# Fitting a nanobody to a Sphingomonas TonB C-terminal domain

A surface that mixes exposed hydrocarbon with polar and charged groups poses a double problem: a binder has to cover the greasy parts without stranding the polar ones away from water. The target here, a TonB C-terminal domain-containing protein from Sphingomonas, presented such a surface, built mostly from helices with a strand alongside.

Target sequence: MLLVPPTDWSILPPLPWRTEPQPSPELAAFVERTIATDRCPIAGTRVAVEVAVFLRSDGLPRAVVPRAIDCPSVEQFAAGLVSSLARSNVRLPASGWYRTTITFDWTK

Starting nanobody: EVQLLESGGGLVQPGGSLRLSCAASGFTIDDYNMSWVRQAPGKGPEWVSGIFAFGDFTYYADSVKGRFTISRDNSKNTLYLQMNSLRAEDTAVYYCAKDLAFGSLKYFDYRGQGTLVTVSS

Backbone model:
């Protein structure tokens, strides 16, 4: 079965993180360089990527879909990071779609 | 006990292709972010590519984007690097590593001897 999130993400509950991730300055710097190299139309010193996650009843991610921001490389990186960090790091979820936002901030 | 065994290196002409393998034991490869790192003669280590745990999400250094593909086969507990359109500057010893900081260029856990790739006409 192909898992696709609803079109309207505003109805999705927040991903119930046990410990909410904060990307390190080094990960933020990697994202900054990626934006520059790929010439993504992203201005400023931060980018937030919204990610939809389908959690199984055991709390493991089964599907992870980033919202498009005109920067596929950063979208994929954000999705992969959320998928990796969610393992054993979510509270007692009902199976279903959730949303979360991961923010990379290189303001220094 | 964690062990990583890299193989598949060799001598290849510019424009050629090689496929590197990294057989892992002592841990399940799908549970960790994994990376390839290379070290050219006389230079420090350079991160090449990573793959996130639990999926097919991959990312690459700018120098190899479009030419290299990282993958893994969880049934064989093995990480791969397909290298196409090889150039002289790709000459290095290649290592696989557990990625302890999500693609950070500082925090890799190396356990193997590496495999030598030489790109020369």

Every structure and outcome below was computed, and none was checked by experiment.

At the start, binder F52, F57 and Y59 in CDR2 lay against the target helix bearing Q76, F77 and G80. Framework W47 met target F30, and CDR3 reached target E26 and L27. Each candidate was made by mutating the running best nanobody and was compared with it.

## Candidate 1: N33D

Binder N33 in CDR1 hydrogen-bonded to target S84. With aspartate there, the candidate ranked better and became the running best. D33 kept that bond and added a salt bridge to target R87, which binder D31 gave up, while binder F54 gained contact with target A63, V64 and S83. Aspartate probably helped by bringing a complementary charge in nearly the same shape.

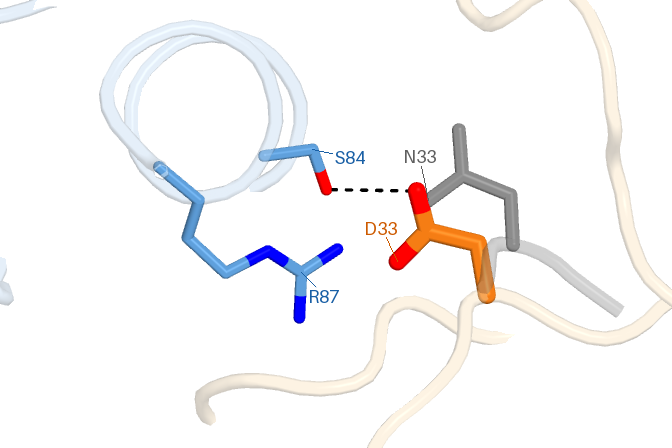
N33D, with the old side chain in gray, the new one in orange, and target S84 and R87 in blue. Only one of the repeated predictions is pictured each time, with dashes for its possible hydrogen bonds; the text follows the consensus of the predictions, so the two can differ.

## Candidate 2: Y59H

Histidine replaced Y59 in CDR2, which rested against target F30 and F77. The result was a predicted loss, and tyrosine stayed. H59 reached the same phenylalanines, so its smaller, more polar ring may simply have covered them less well.

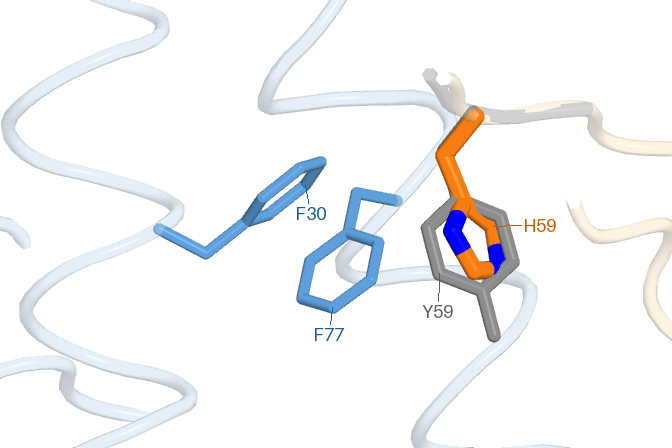
Y59H beside target F30 and F77.

## Candidate 3: F54E

F54 in CDR2 lay along target P61, R62, A63 and V64 and also touched target S83. Its mutation to glutamate ranked far worse and was dropped. The complex could not be modelled reliably, leaving no new contacts to interpret. A plausible cause was the cost of burying a carboxylate on a largely nonpolar patch.

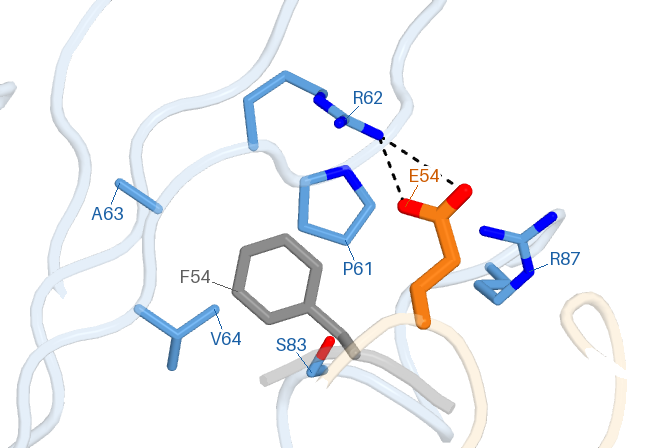
F54E with target P61 through V64, S83 and R87.

## Candidate 4: G103L

G103 in CDR3, whose backbone hydrogen-bonded to target S24, became leucine. The mutation was predicted to weaken binding, and the running best stood. L103 only grazed target L27, L81 and S84. In this setting, the loop seemed to trade a backbone bond for little hydrophobic contact.

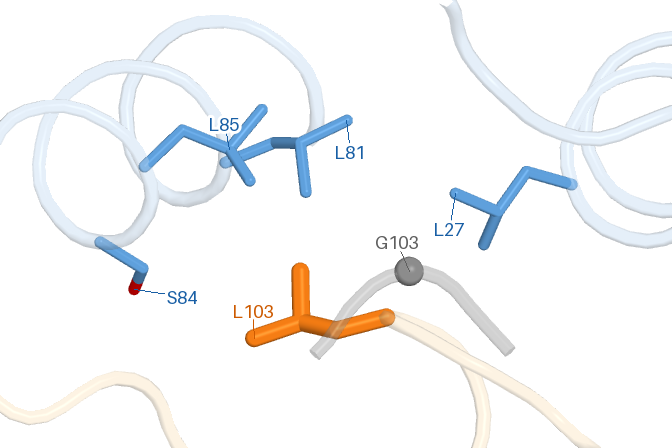
G103L near target L27, L81, S84 and L85.

## Candidate 5: G103E

The same glycine, with its backbone bond to target S24, was changed to glutamate. This candidate ranked worse and was set aside. E103 leaned on target L27, a hydrocarbon neighbor that presumably offered its charge no compensation.

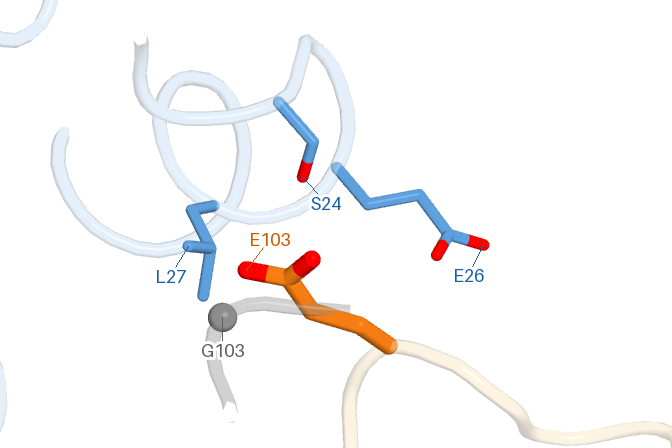
G103E with target S24, E26 and L27, the old binder overlaid on the new pose.

## Candidate 6: F54I

Isoleucine took the place of F54, which spanned target P61 through V64 and S83. A predicted gain made this the running best, now carrying N33D and F54I. I54 held a smaller footprint on target A63, V64 and S83, and binder F57 lost touch with target G80. The branched side chain likely fitted between strand and helix more comfortably than the ring, while keeping the spot hydrophobic.

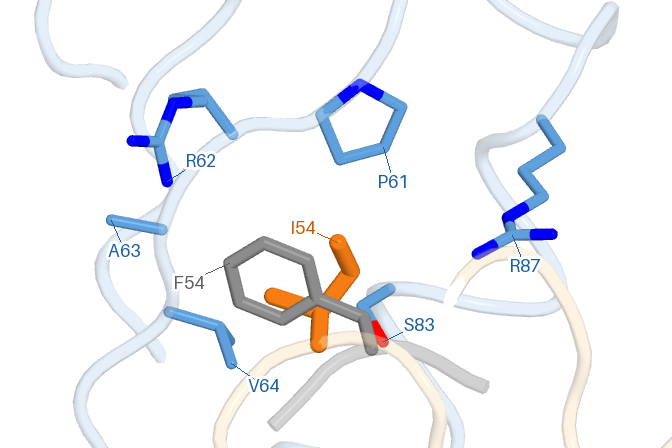
F54I against target P61 through V64, S83 and R87.

## Candidate 7: D31R and L105D

D31 in CDR1, in marginal contact with target R87, became arginine, and L105 in CDR3, which sat against target F30, became aspartate. The pair ranked worse, and neither was kept. R31 made a backbone hydrogen bond with target R87, while D105 found no lasting partner. Either the lost hydrophobic contact or a positive charge near the target's arginine could have been responsible.

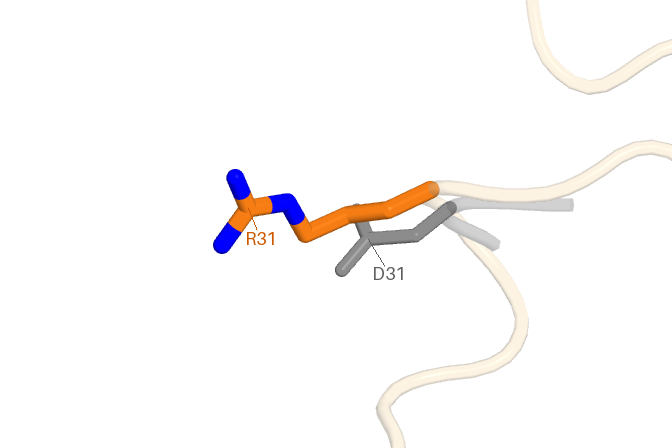
D31R, with no target residue near enough to draw.

## Candidate 8: F102Q

F102 in CDR3 touched target S84 and L85. Glutamine there left the ranking essentially unchanged, and phenylalanine was retained. Q102 made no consistent contact, which suggested that the ring had contributed little in this design.

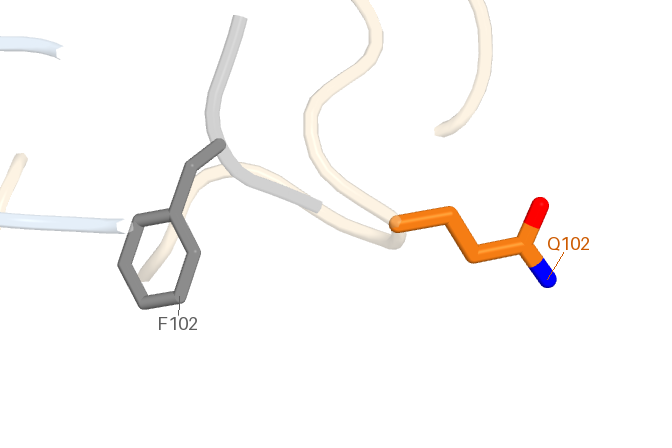
F102Q, with the old binder overlaid on the new pose and no target residue close enough to show.

## Candidate 9: F57S and Y59M

Two CDR2 aromatics changed together: F57, on target V64, Q76 and A79, to serine, and Y59, on target F30 and F77, to methionine. The predicted loss was large, so both rings stayed. S57 hydrogen-bonded to target Q76, M59 kept only target F77, and binder W47 came off target F30. The new bond and added contacts from binder I54 and F102 apparently could not replace the aromatic cover, though each mutation's share was unresolved.

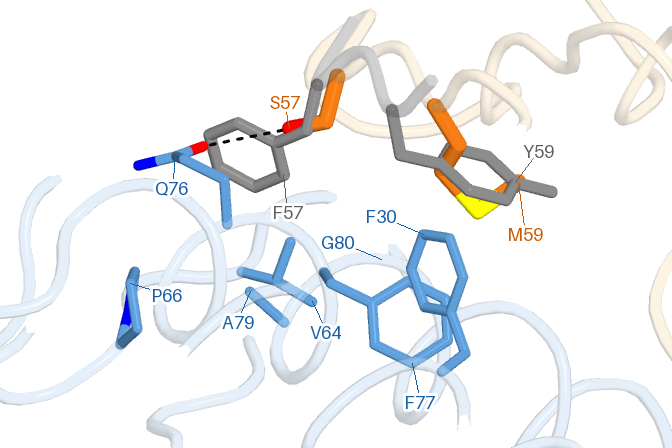
F57S and Y59M among target F30, V64, Q76, F77 and their neighbors.

## Candidate 10: D33G

Binder D33, hydrogen-bonded to target S84, was cut back to glycine. This was predicted to weaken binding greatly and was not carried forward. G33 had no stable contact with the target. Removing both the bond and the negative charge near target R87 was the likely cause.

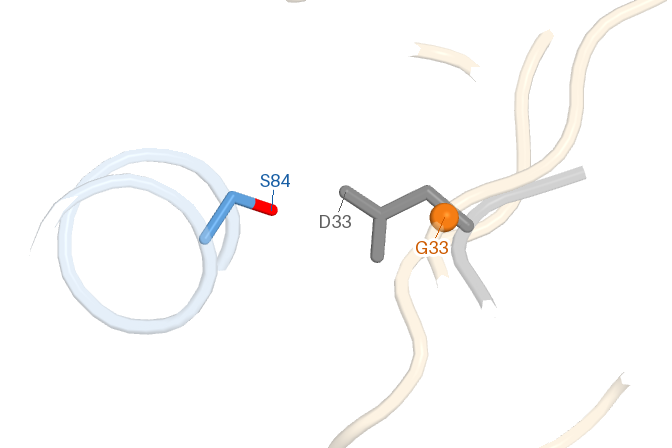
D33G opposite target S84.

## Candidate 11: D33Y

Tyrosine was next put in place of D33, the partner of target S84. The candidate ranked far worse, and aspartate remained. No trustworthy binding arrangement emerged, so contacts could not explain the result. Together with the glycine variant, it suggested a need for a short polar side chain here.

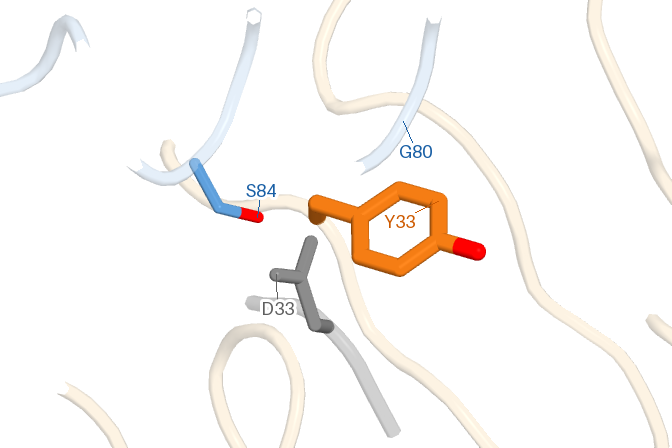
D33Y with target G80 and S84.

## Candidate 12: I54Q

Binder I54, seated on target A63, V64 and S83, was mutated to glutamine. A large predicted loss left the running best as it was. The nanobody's placement became uncertain, as it had with glutamate. Because glutamine is neutral, polarity itself seemed to be the trouble at this position.

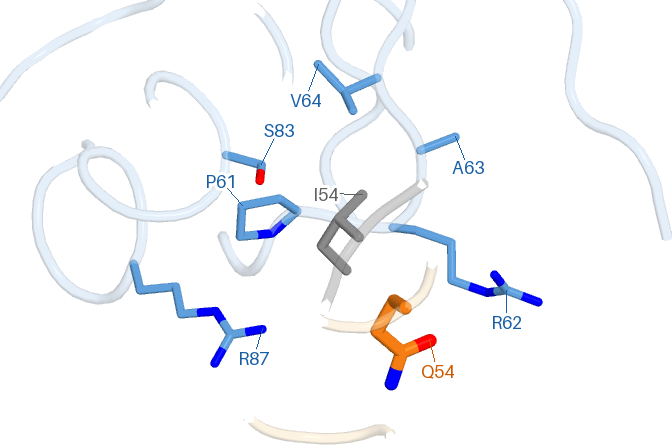
I54Q superimposed on the earlier design's pose, with target P61 through V64, S83 and R87.

## Candidate 13: S104Y

S104 in CDR3 lightly brushed target E26 and L27. Tyrosine there ranked worse and was discarded, although it spread over target Q22, P23, L27 and L85. The contacts did not account for this; accommodating the ring may have strained the loop.

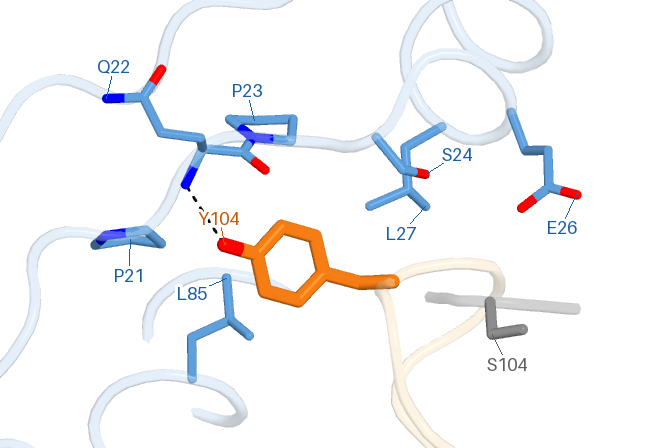
S104Y with target P21 through S24, E26, L27 and L85.

## Candidate 14: K106H

K106 in CDR3, which lay against target E26, became histidine. There was no clear predicted gain or loss, and lysine was kept. H106 only skimmed target E26. The salt bridge from binder D33 to target R87, absent in the running best, reappeared. The lysine contact appeared to matter little, unless these changes offset each other.

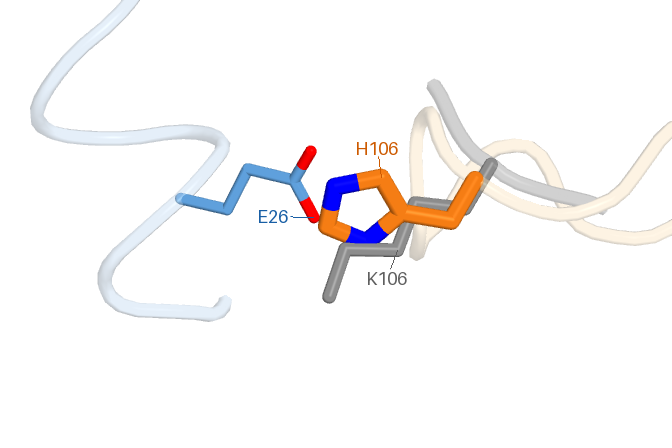
K106H next to target E26.

## Candidate 15: F102N

Asparagine replaced binder F102, which contacted target S84 and L85. The candidate ranked about level with the running best and did not displace it. N102 retained just a faint contact with target L85. Like the glutamine result, this implied that the interface depended little on the ring.

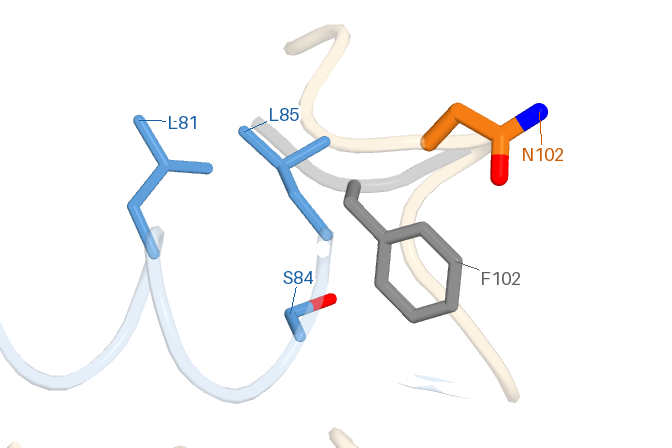
F102N near target L81, S84 and L85.

## Candidate 16: G55N and G103L

G55 in CDR2, which had no regular target contact, became asparagine. G103, by now only fringing target L27 and L81, became leucine. Together they were predicted to strengthen binding, and both entered the running best. N55 hydrogen-bonded to the backbone and side chain of target Q76, and L103 settled onto target L27 and F30. Binder F57 shifted from target A79 to S73 and F77, and binder D62 met target R33.

G103L alone had ranked worse, but that was before F54I, and G55N was never tried alone. The gain therefore belonged to the pair, perhaps through a small repositioning that suited both side chains.

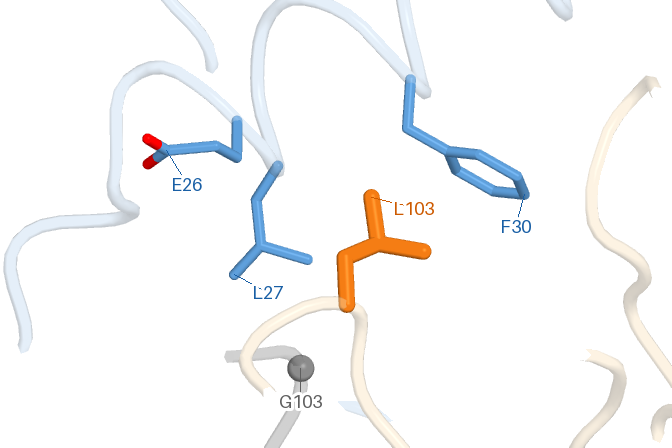
G103L with target E26, L27 and F30, the old binder overlaid on the new pose.

## Candidate 17: F108I

F108 in CDR3 made no persistent contact with the target. Changing it to isoleucine hardly moved the ranking, and the mutation was not adopted. I108 likewise stayed off the target, although binder L103 picked up target E26. The position probably lay outside the working interface.

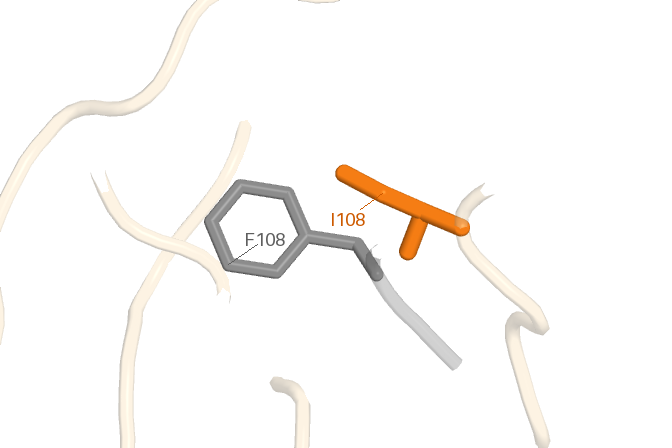
F108I, with no target residue within drawing distance.

## The overall best design

Candidate 16, carrying N33D, F54I, G55N and G103L, ranked far better than the starting nanobody, and its interface was predicted with confidence.

Final sequence: EVQLLESGGGLVQPGGSLRLSCAASGFTIDDYDMSWVRQAPGKGPEWVSGIFAINDFTYYADSVKGRFTISRDNSKNTLYLQMNSLRAEDTAVYYCAKDLAFLSLKYFDYRGQGTLVTVSS

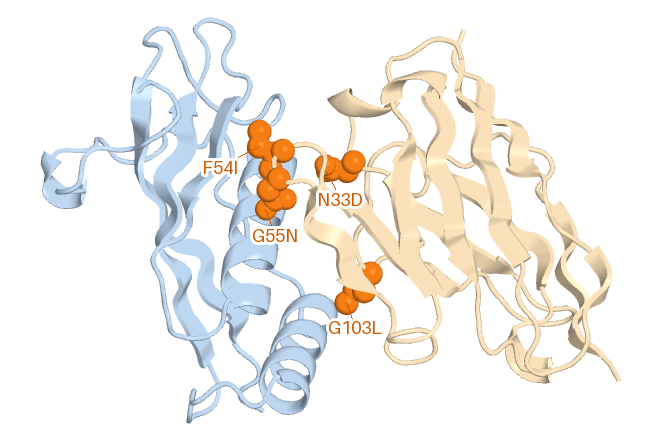
The final complex, with the target in pale blue, the binder in pale orange and side chains that differ from the start as orange spheres.

## What this target wants from a binder

The predictions favored a hydrophobic center supplied mainly by CDR2. Binder position 54 needed a nonpolar side chain against target A63 and V64, with isoleucine preferred to phenylalanine. Binder F57 and Y59 did better as aromatics, joining the untested W47 and F52 around target F30 and F77.

Around that center, the predictions favored short polar groups, above all binder D33 facing target S84 near R87. Binder N55 on target Q76 and binder L103 on target L27 and F30 were favored as a pair. Binder positions 102, 106 and 108 tolerated the substitutions tried.

The clearest things to avoid were a polar residue at binder position 54, glycine or a bulky ring at 33, and removing the rings at 57 and 59 together. Predicted losses also followed Y59H, G103E, G103L alone, S104Y, and D31R with L105D. Extra contact was a poor guide by itself, and matching size and polarity to each patch appeared to count for more.